# Designing a minibinder against calcium binding protein 39

Calcium binding protein 39, also called MO25, is a helical scaffold protein, and the tetrapod sequence used here may represent one domain. The site spans several helices and their connecting loops, mixing hydrophobic surface with polar and charged side chains. The binder has 80 residues and three helices.

Target: MNPVEEFNDQTDNLVNVQLLLGELLLDRHNFTIMTKYISKPENLKLMMNLLRDKSRNIQFEAFHVFKVFVANPNKTQPVLDILLKNQSKLIEFLSKFQNDRTEDEQFNDEKTYLVKQIRDLKRPAQQDA

Starting binder: SAVRRLRRFARILLAEVKKLPDSPRKNIIIRFLEPALEFADDLERYLRRVGRRGRRRGRRGGRRFRFLALVRRLRRRRRR

The two are predicted to dock like this:
Amino acid sequence: MNPVEEFNDQTDNLVNVQLLLGELLLDRHNFTIMTKYISKPENLKLMMNLLRDKSRNIQFEAFHVFKVFVANPNKTQPVLDILLKNQSKLIEFLSKFQNDRTEDEQFNDEKTYLVKQIRDLKRPAQQDA
Amino acid sequence: SAVRRLRRFARILLAEVKKLPDSPRKNIIIRFLEPALEFADDLERYLRRVGRRGRRRGRRGGRRFRFLALVRRLRRRRRR
Repeated sequence: MNPVEEFNDQTDNLVNVQLLLGELLLDRHNFTIMTKYISKPENLKLMMNLLRDKSRNIQFEAFHVFKVFVANPNKTQPVLDILLKNQSKLIEFLSKFQNDRTEDEQFNDEKTYLVKQIRDLKRPAQQDA
Repeated sequence: SAVRRLRRFARILLAEVKKLPDSPRKNIIIRFLEPALEFADDLERYLRRVGRRGRRRGRRGGRRFRFLALVRRLRRRRRR
């Protein structure tokens, strides 16, 4: 069986980096270093860009990093600001994100969870409407 | 180890991507890889300091299970 991944040298390498980063961020032993990574707004912006990469595999692996930023209850102000500024766009984007993965119950549950978390975000000083 | 593999893949990819013609995607990849390498370096330094133990417990759940456990841990770690 000859796998097709050979045609995607650079994409495969990027997928591997994304996958390993996501797995390491989710390891409970790495909590302290994970919180440092997700405190930086530059890293959030980069994940949001990779969610729209032309490769579906890059998009999917970026989602598994992005979800950690959203789930963090102790977001730094710059991270929170990015999510609030893009709140409506993110909700719409996630509701349509890779919906053809109908059989992946975990992924679909996580999308639902993230949409709810983003919808419930609020700033201490309630912003204008 | 997973962190050494992360660093190796990121260094190889960074070197190759830097050779490509400039493009928005090239810039995004480079700007992603530099913090990923910093994360790997920070993590190796931290793990070495805490004594190279309490690891190797394999991951028994899928990504969702580990994510839910992380959410609970994040909620308990209130600011100090």

All structures and changes in binding are computed, and none has been checked by experiment. Each step makes swaps in the incumbent, the best binder so far, and they are carried forward only if they improve on it.

## Along the binder's three helices

Step 1. What follows from A2→Q + L47→T + R77→L? Binder A2 touches target L24, L47 grazes target N30, and R77 meets target F31, T35 and N74.

Prediction: The calculation has no real preference. Q2 adds target L20, T47 has no steady partner and L77 keeps only F31, so gains and losses may cancel.

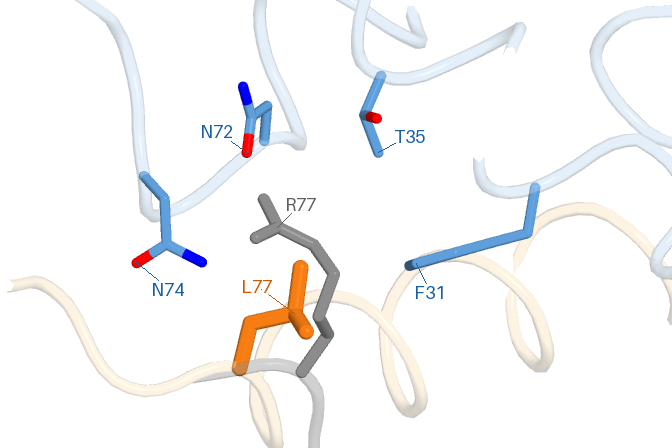
R77→L near target F31, T35 and N74, with the old side chain gray, the new one orange and target residues blue. Here and below, any dashes link polar atoms that lie close in one sampled model; the description keeps to bonds found in a majority of the models.

Step 2. In helix 2, L33 rests against target V17. How does L33→Y fare?

Prediction: It is disfavored by the calculation. No reliable pose emerges, perhaps because a large, hydroxyl-bearing ring fits this hydrophobic spot poorly.

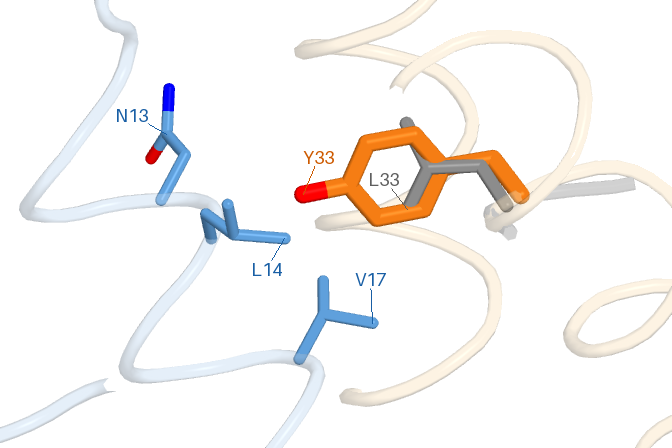
L33→Y beside target N13, L14 and V17.

Step 3. What about R25→N + R64→Q? Binder R25 forms a salt bridge with target D53 and touches K54, while R64 pairs with target D109 and touches Q106.

Prediction: The calculation disfavors the pair. N25 meets target F7 instead, and Q64 only brushes target F31 and N74. Losing the salt bridges may matter, though neither swap is tested alone.

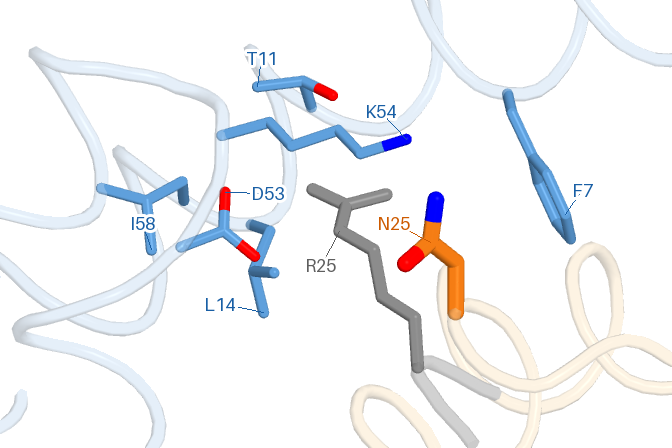
R25→N with target F7, D53 and K54.

Step 4. How does E16→R + F39→Y + R66→F compare? Binder F39 nestles among target L21, L24, L25, I33 and Y37. E16 grazes target Q10, and R66 grazes target E23 and L26.

Prediction: This set is disfavored, and its pose is uncertain. Burying a hydroxyl at position 39 could be costly, but the other swaps may contribute.

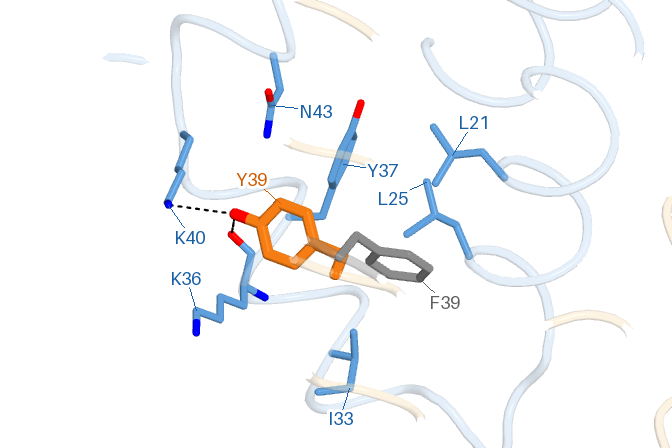
F39→Y among target L21, L25, I33 and Y37.

Step 5. Binder I28 touches target N49 and L50, while F65 has no steady partner. What does I28→M + F65→H do?

Prediction: The calculation favors it, making this the incumbent. M28 keeps L50, H65 remains unengaged, and binder R73 gains target D109 and Y113. The swapped residues' own contacts do not explain the improvement.

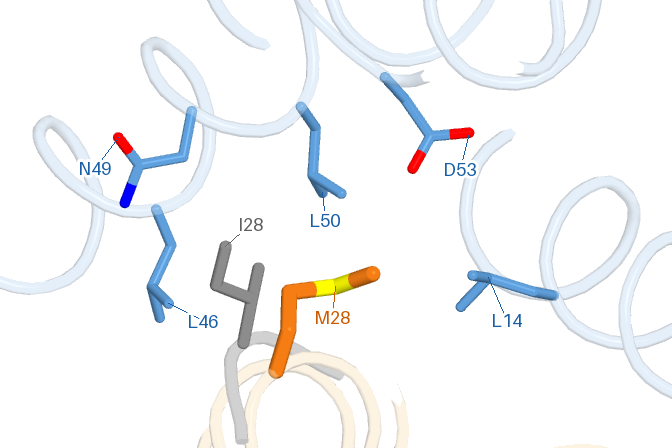
I28→M near target N49 and L50.

## Helix 3, its loops and helix 2

Step 6. In helix 3, V71 now lies against target L26 and M34. What comes of V71→M?

Prediction: Favored by the calculation, this swap joins the incumbent. M71 adds target F31, and binder R75 hydrogen-bonds to the target L26 backbone, although R73 loses its recent gains. The longer, flexible side chain probably fills this hydrophobic patch better.

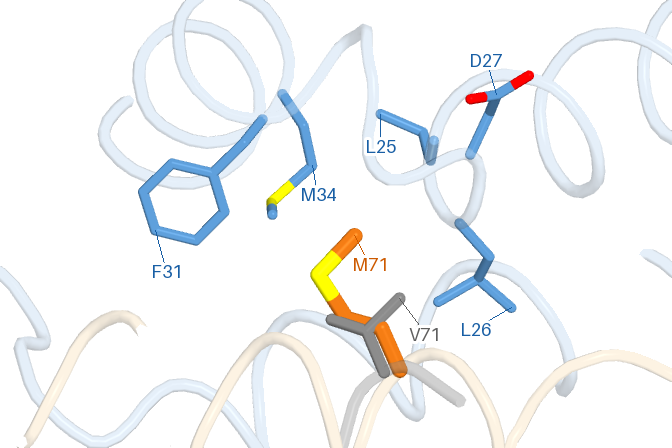
V71→M beside target L26, F31 and M34.

Step 7. What happens with I29→V + R72→Y + R76→K? Binder I29 touches target L14, R72 has no steady partner, and R76 forms a salt bridge with target E61 and touches H64.

Prediction: The set is strongly disfavored. V29 keeps L14 and Y72 stays unengaged, but K76 loses both partners, and binder M71 leaves target F31 and M34. Lysine may not reproduce arginine's reach and bonding geometry.

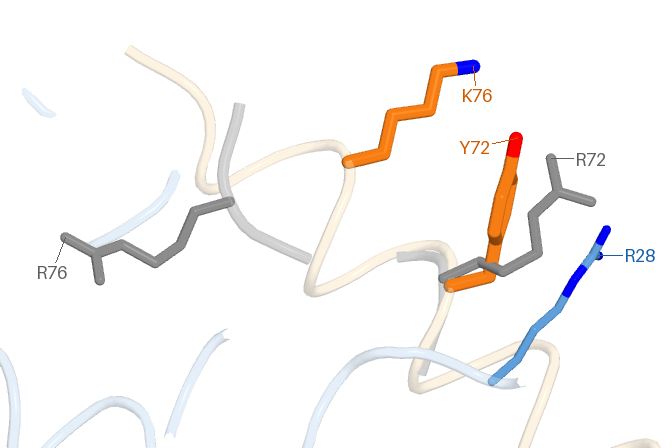
R76→K + R72→Y with target R28, the old binder overlaid on the new pose.

Step 8. And L33→M + L70→P + R78→M? Binder L33 contacts target V17, L70 contacts target A71 and Y113, and R78 skims target E23.

Prediction: The calculation strongly disfavors these swaps. M33 adds target L14 and M78 finds target L19, but P70 loses A71. Proline, lacking a backbone NH, may distort helix 3.

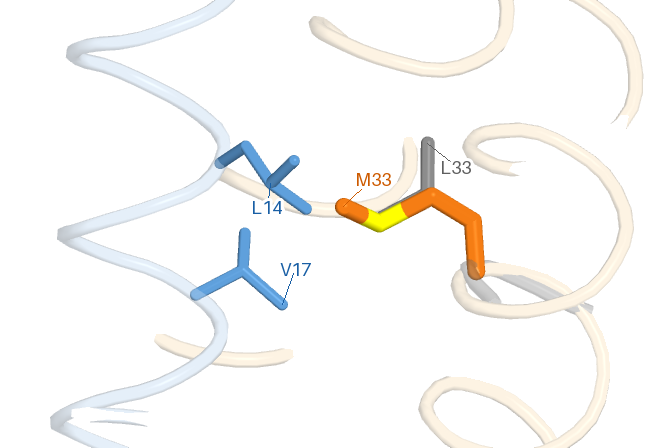
L33→M beside target L14 and V17.

Step 9. Loop residue R56 has no steady target contact. What is the effect of R56→A?

Prediction: The calculation is essentially indifferent. A56 is also unengaged, suggesting that this side chain contributes little.

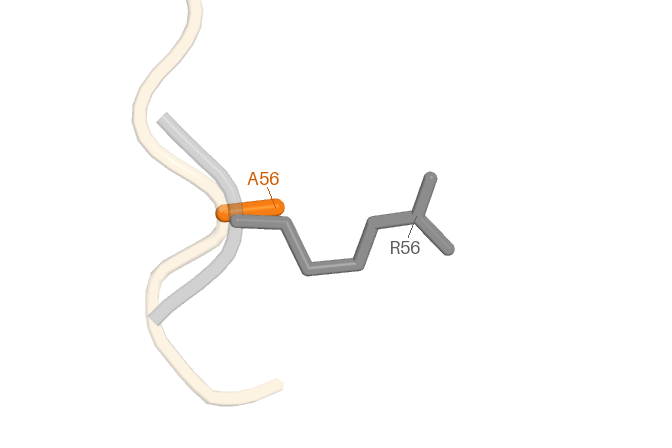
R56→A, with no target residue close enough to draw.

Step 10. Where does L43→F + F67→H + R76→A lead? Binder L43 touches target N30 and I33. F67 spans target F31, M34, I38, A71, N72 and P73, and R76 pairs with target E61.

Prediction: The combination is heavily disfavored. The pose shifts and F43 adds target L24 and D27, but H67 keeps only F31 and M34, and A76 disengages. Lost hydrophobic cover and the missing salt bridge plausibly outweigh the gains.

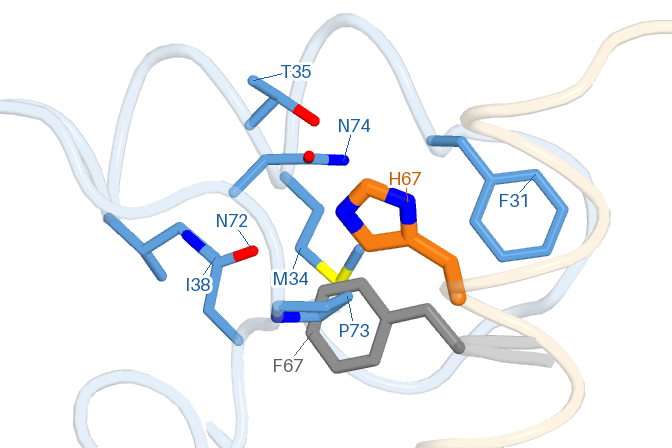
F67→H near target F31, M34, I38 and P73.

Step 11. What of I29→H + Y46→K + L74→F? Binder I29 touches target L14, and Y46 hydrogen-bonds to target T32 and touches I33. L74 meets target L26, K67 and E110.

Prediction: The calculation disfavors this by a wide margin. H29 adds target F7 and F74 adds target A71, Q106 and Y113, but K46 loses T32 and binder R75 loses its bond to L26. Those losses may count for more than the extra contact.

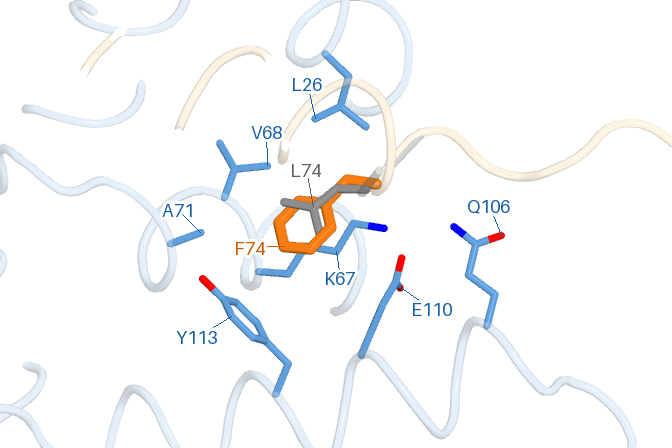
L74→F among target L26, K67, E110 and Y113.

Step 12. Binder R56 is unengaged, and R64 now leans on target F31. How does R56→A + R64→D fare?

Prediction: It is neither favored nor disfavored. A56 stays free, while D64 keeps F31 and hydrogen-bonds to target N74. Position 64 apparently needs no positive charge in this pose.

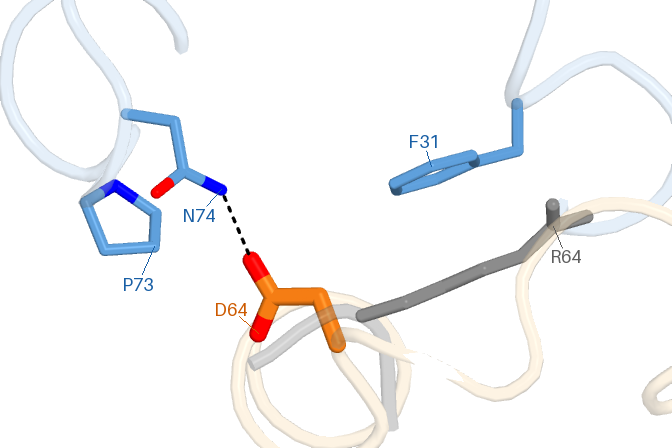
R64→D beside target F31, P73 and N74.

Step 13. Just past helix 3, R75 lies along target L26, hydrogen-bonds to its backbone, and bonds to target Q106 through the main chain. What does R75→F do?

Prediction: This swap is strongly disfavored. F75 moves to target K67 and A71, and binder M71 loses target L26 and F31. A phenyl ring cannot supply arginine's hydrogen bonds, which may help seat the helix.

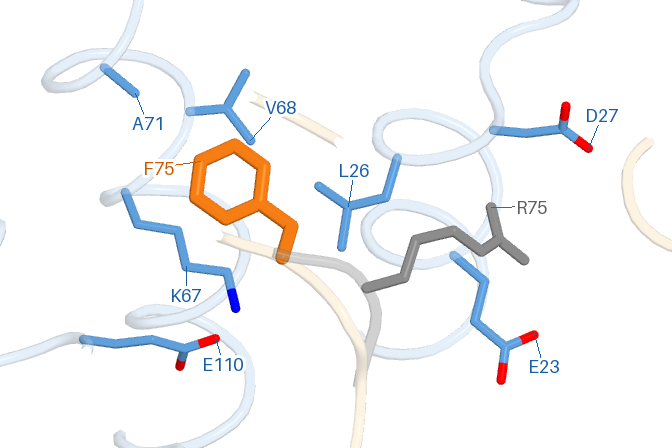
R75→F with target L26, K67 and A71.

Step 14. Binder L68 rests on target R28 and F31. What follows from L68→Q?

Prediction: The calculation strongly disfavors it. Q68 has no steady contact, binder F67 loses target I38, and M71 loses target F31 and M34. A polar amide probably loosens the whole hydrophobic cluster.

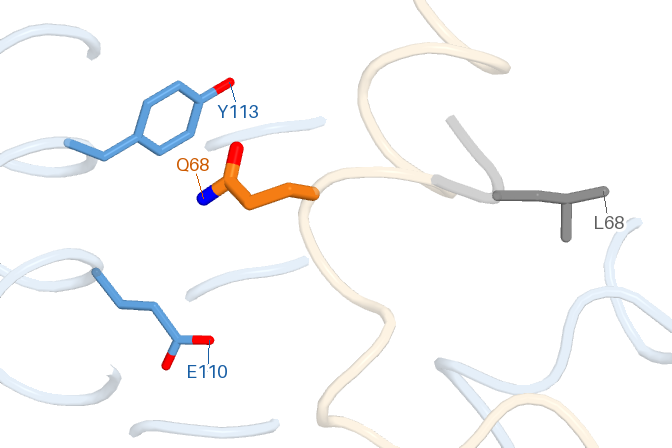
L68→Q with target E110 and Y113, the old binder overlaid on the new pose.

Step 15. What about R56→A + R75→F, combining the free loop position with the arginine bonded to target L26 and Q106?

Prediction: Together they are heavily disfavored. A56 stays unengaged, and F75 touches target L26 and K67 without the hydrogen bonds. Since R56→A alone changes little, R75→F is the likely cause.

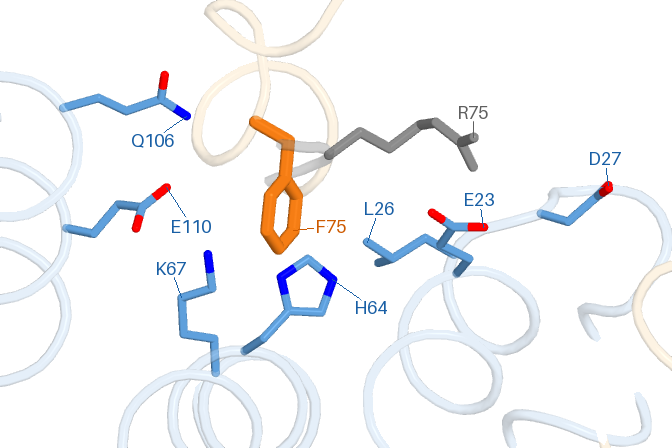
R75→F near target L26, K67 and Q106.

## Around target L21 and F31

Step 16. How does L6→F + R64→L + L68→F compare? In helix 1, L6 touches target V17, L20 and L24. Binder R64 and L68 share target F31, and L68 also meets target R28.

Prediction: The set is strongly disfavored. L64 and F68 keep the same partners and F6 adds target L21, but binder A2, F9 and L13 each lose a contact. The bulkier F6 may displace helix 1, though no swap is isolated.

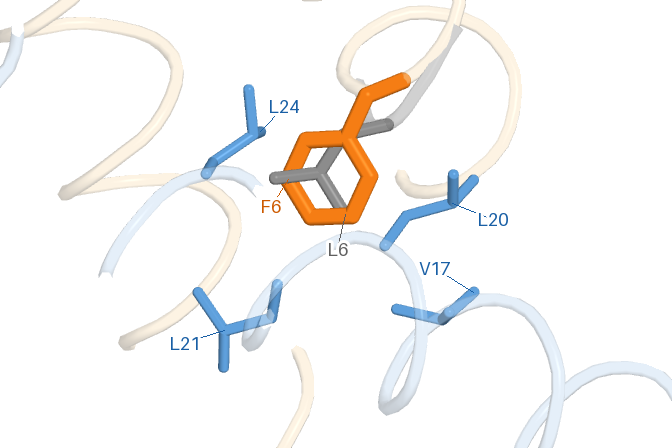
L6→F against target V17, L20, L21 and L24.

Step 17. What comes of P35→F + R60→L + R64→D? In helix 2, P35 only skims target Y37, N43 and L46. Loop residue R60 is unengaged, and R64 touches target F31.

Prediction: The calculation favors the set, and all three swaps enter the incumbent. F35 settles against target L21, Y37, N43 and L46, L60 reaches F31, and D64 bonds to target N74. R64→D made little difference in step 12, so the new hydrophobic contacts or removal of a helical proline may be responsible.

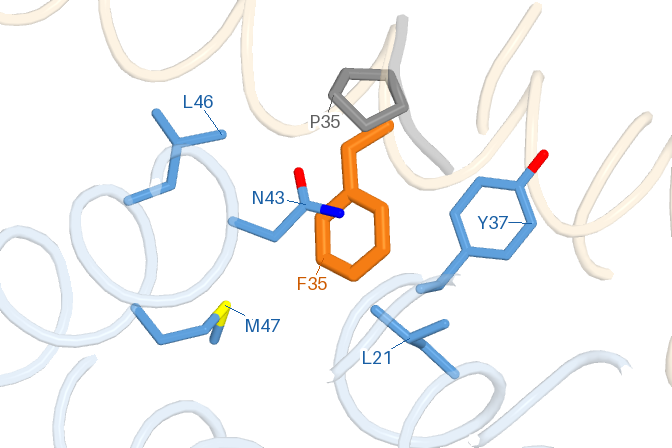
P35→F among target L21, Y37, N43 and L46.

## Beside target L14 and L26

Step 18. Binder I29 now touches target F7 and L14, while R75 touches target L26 and bonds through the main chain to Q106. What does I29→V + R75→F do?

Prediction: The pair is sharply disfavored. V29 keeps both partners, but F75 trades its own for target K67 and V68, again pointing to position 75.

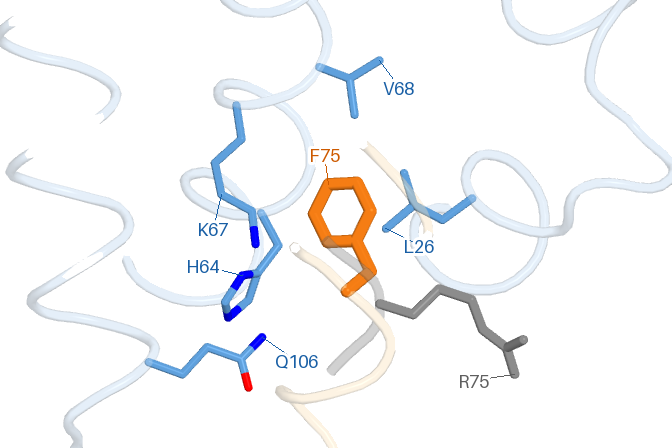
R75→F with target L26, K67 and V68.

Step 19. How does R75→F alone fare in this incumbent, where the arginine meets target L26 and Q106?

Prediction: The calculation strongly disfavors it. F75 touches target L26, H64, K67 and V68 but loses the Q106 bond. The ring seems to seat this loop less well despite its extra neighbors.

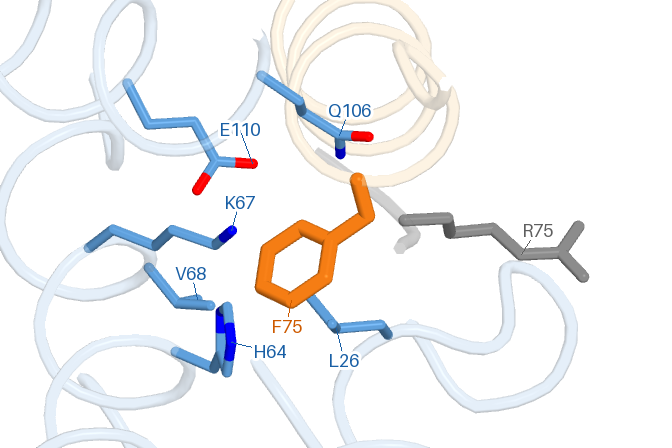
R75→F among target L26, H64, K67 and V68.

## What the target asks of a binder

The best design comes from step 17, carries I28→M + P35→F + R60→L + R64→D + F65→H + V71→M, and is greatly favored over the start by the calculation.

Final binder: SAVRRLRRFARILLAEVKKLPDSPRKNMIIRFLEFALEFADDLERYLRRVGRRGRRRGRLGGRDHRFLALMRRLRRRRRR

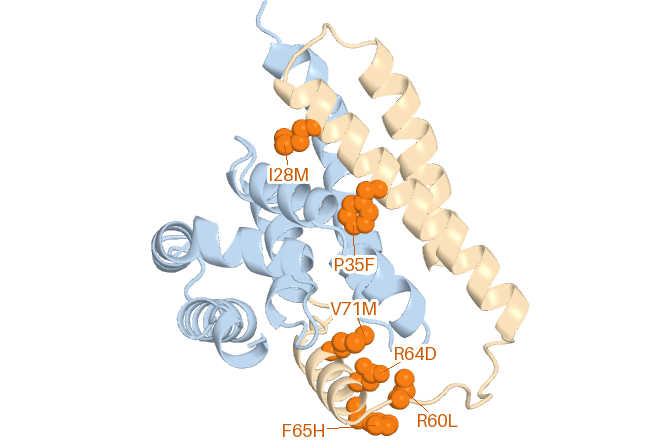
The final complex, with the target pale blue, the binder pale orange and the changed side chains as orange spheres.

The predictions favor hydrophobic side chains on two patches. Binder L6, F32, L33, F35 and F39 cover the surface formed by target L14, V17, L21, L24 and Y37. Binder L60, F67, L68 and M71 gather around target F31, with M71 also reaching L26 and M34. Single swaps best support methionine at 71, leucine at 33 and 68, and arginine at 75.

At the edges, the favored design keeps salt bridges from binder R25 to target D53 and R76 to target E61, and a hydrogen bond from Y46 to target T32. Evidence for these comes only from combined swaps. Position 56 tolerates alanine, and 64 accepts aspartate.

The predictions argue against tyrosine at 33, glutamine at 68 and, repeatedly, phenylalanine at 75. Less certainly, they discourage polar groups at 39 and 67, extra bulk at 6 and proline within helix 3. Added contact appears useful only when neighboring residues stay seated.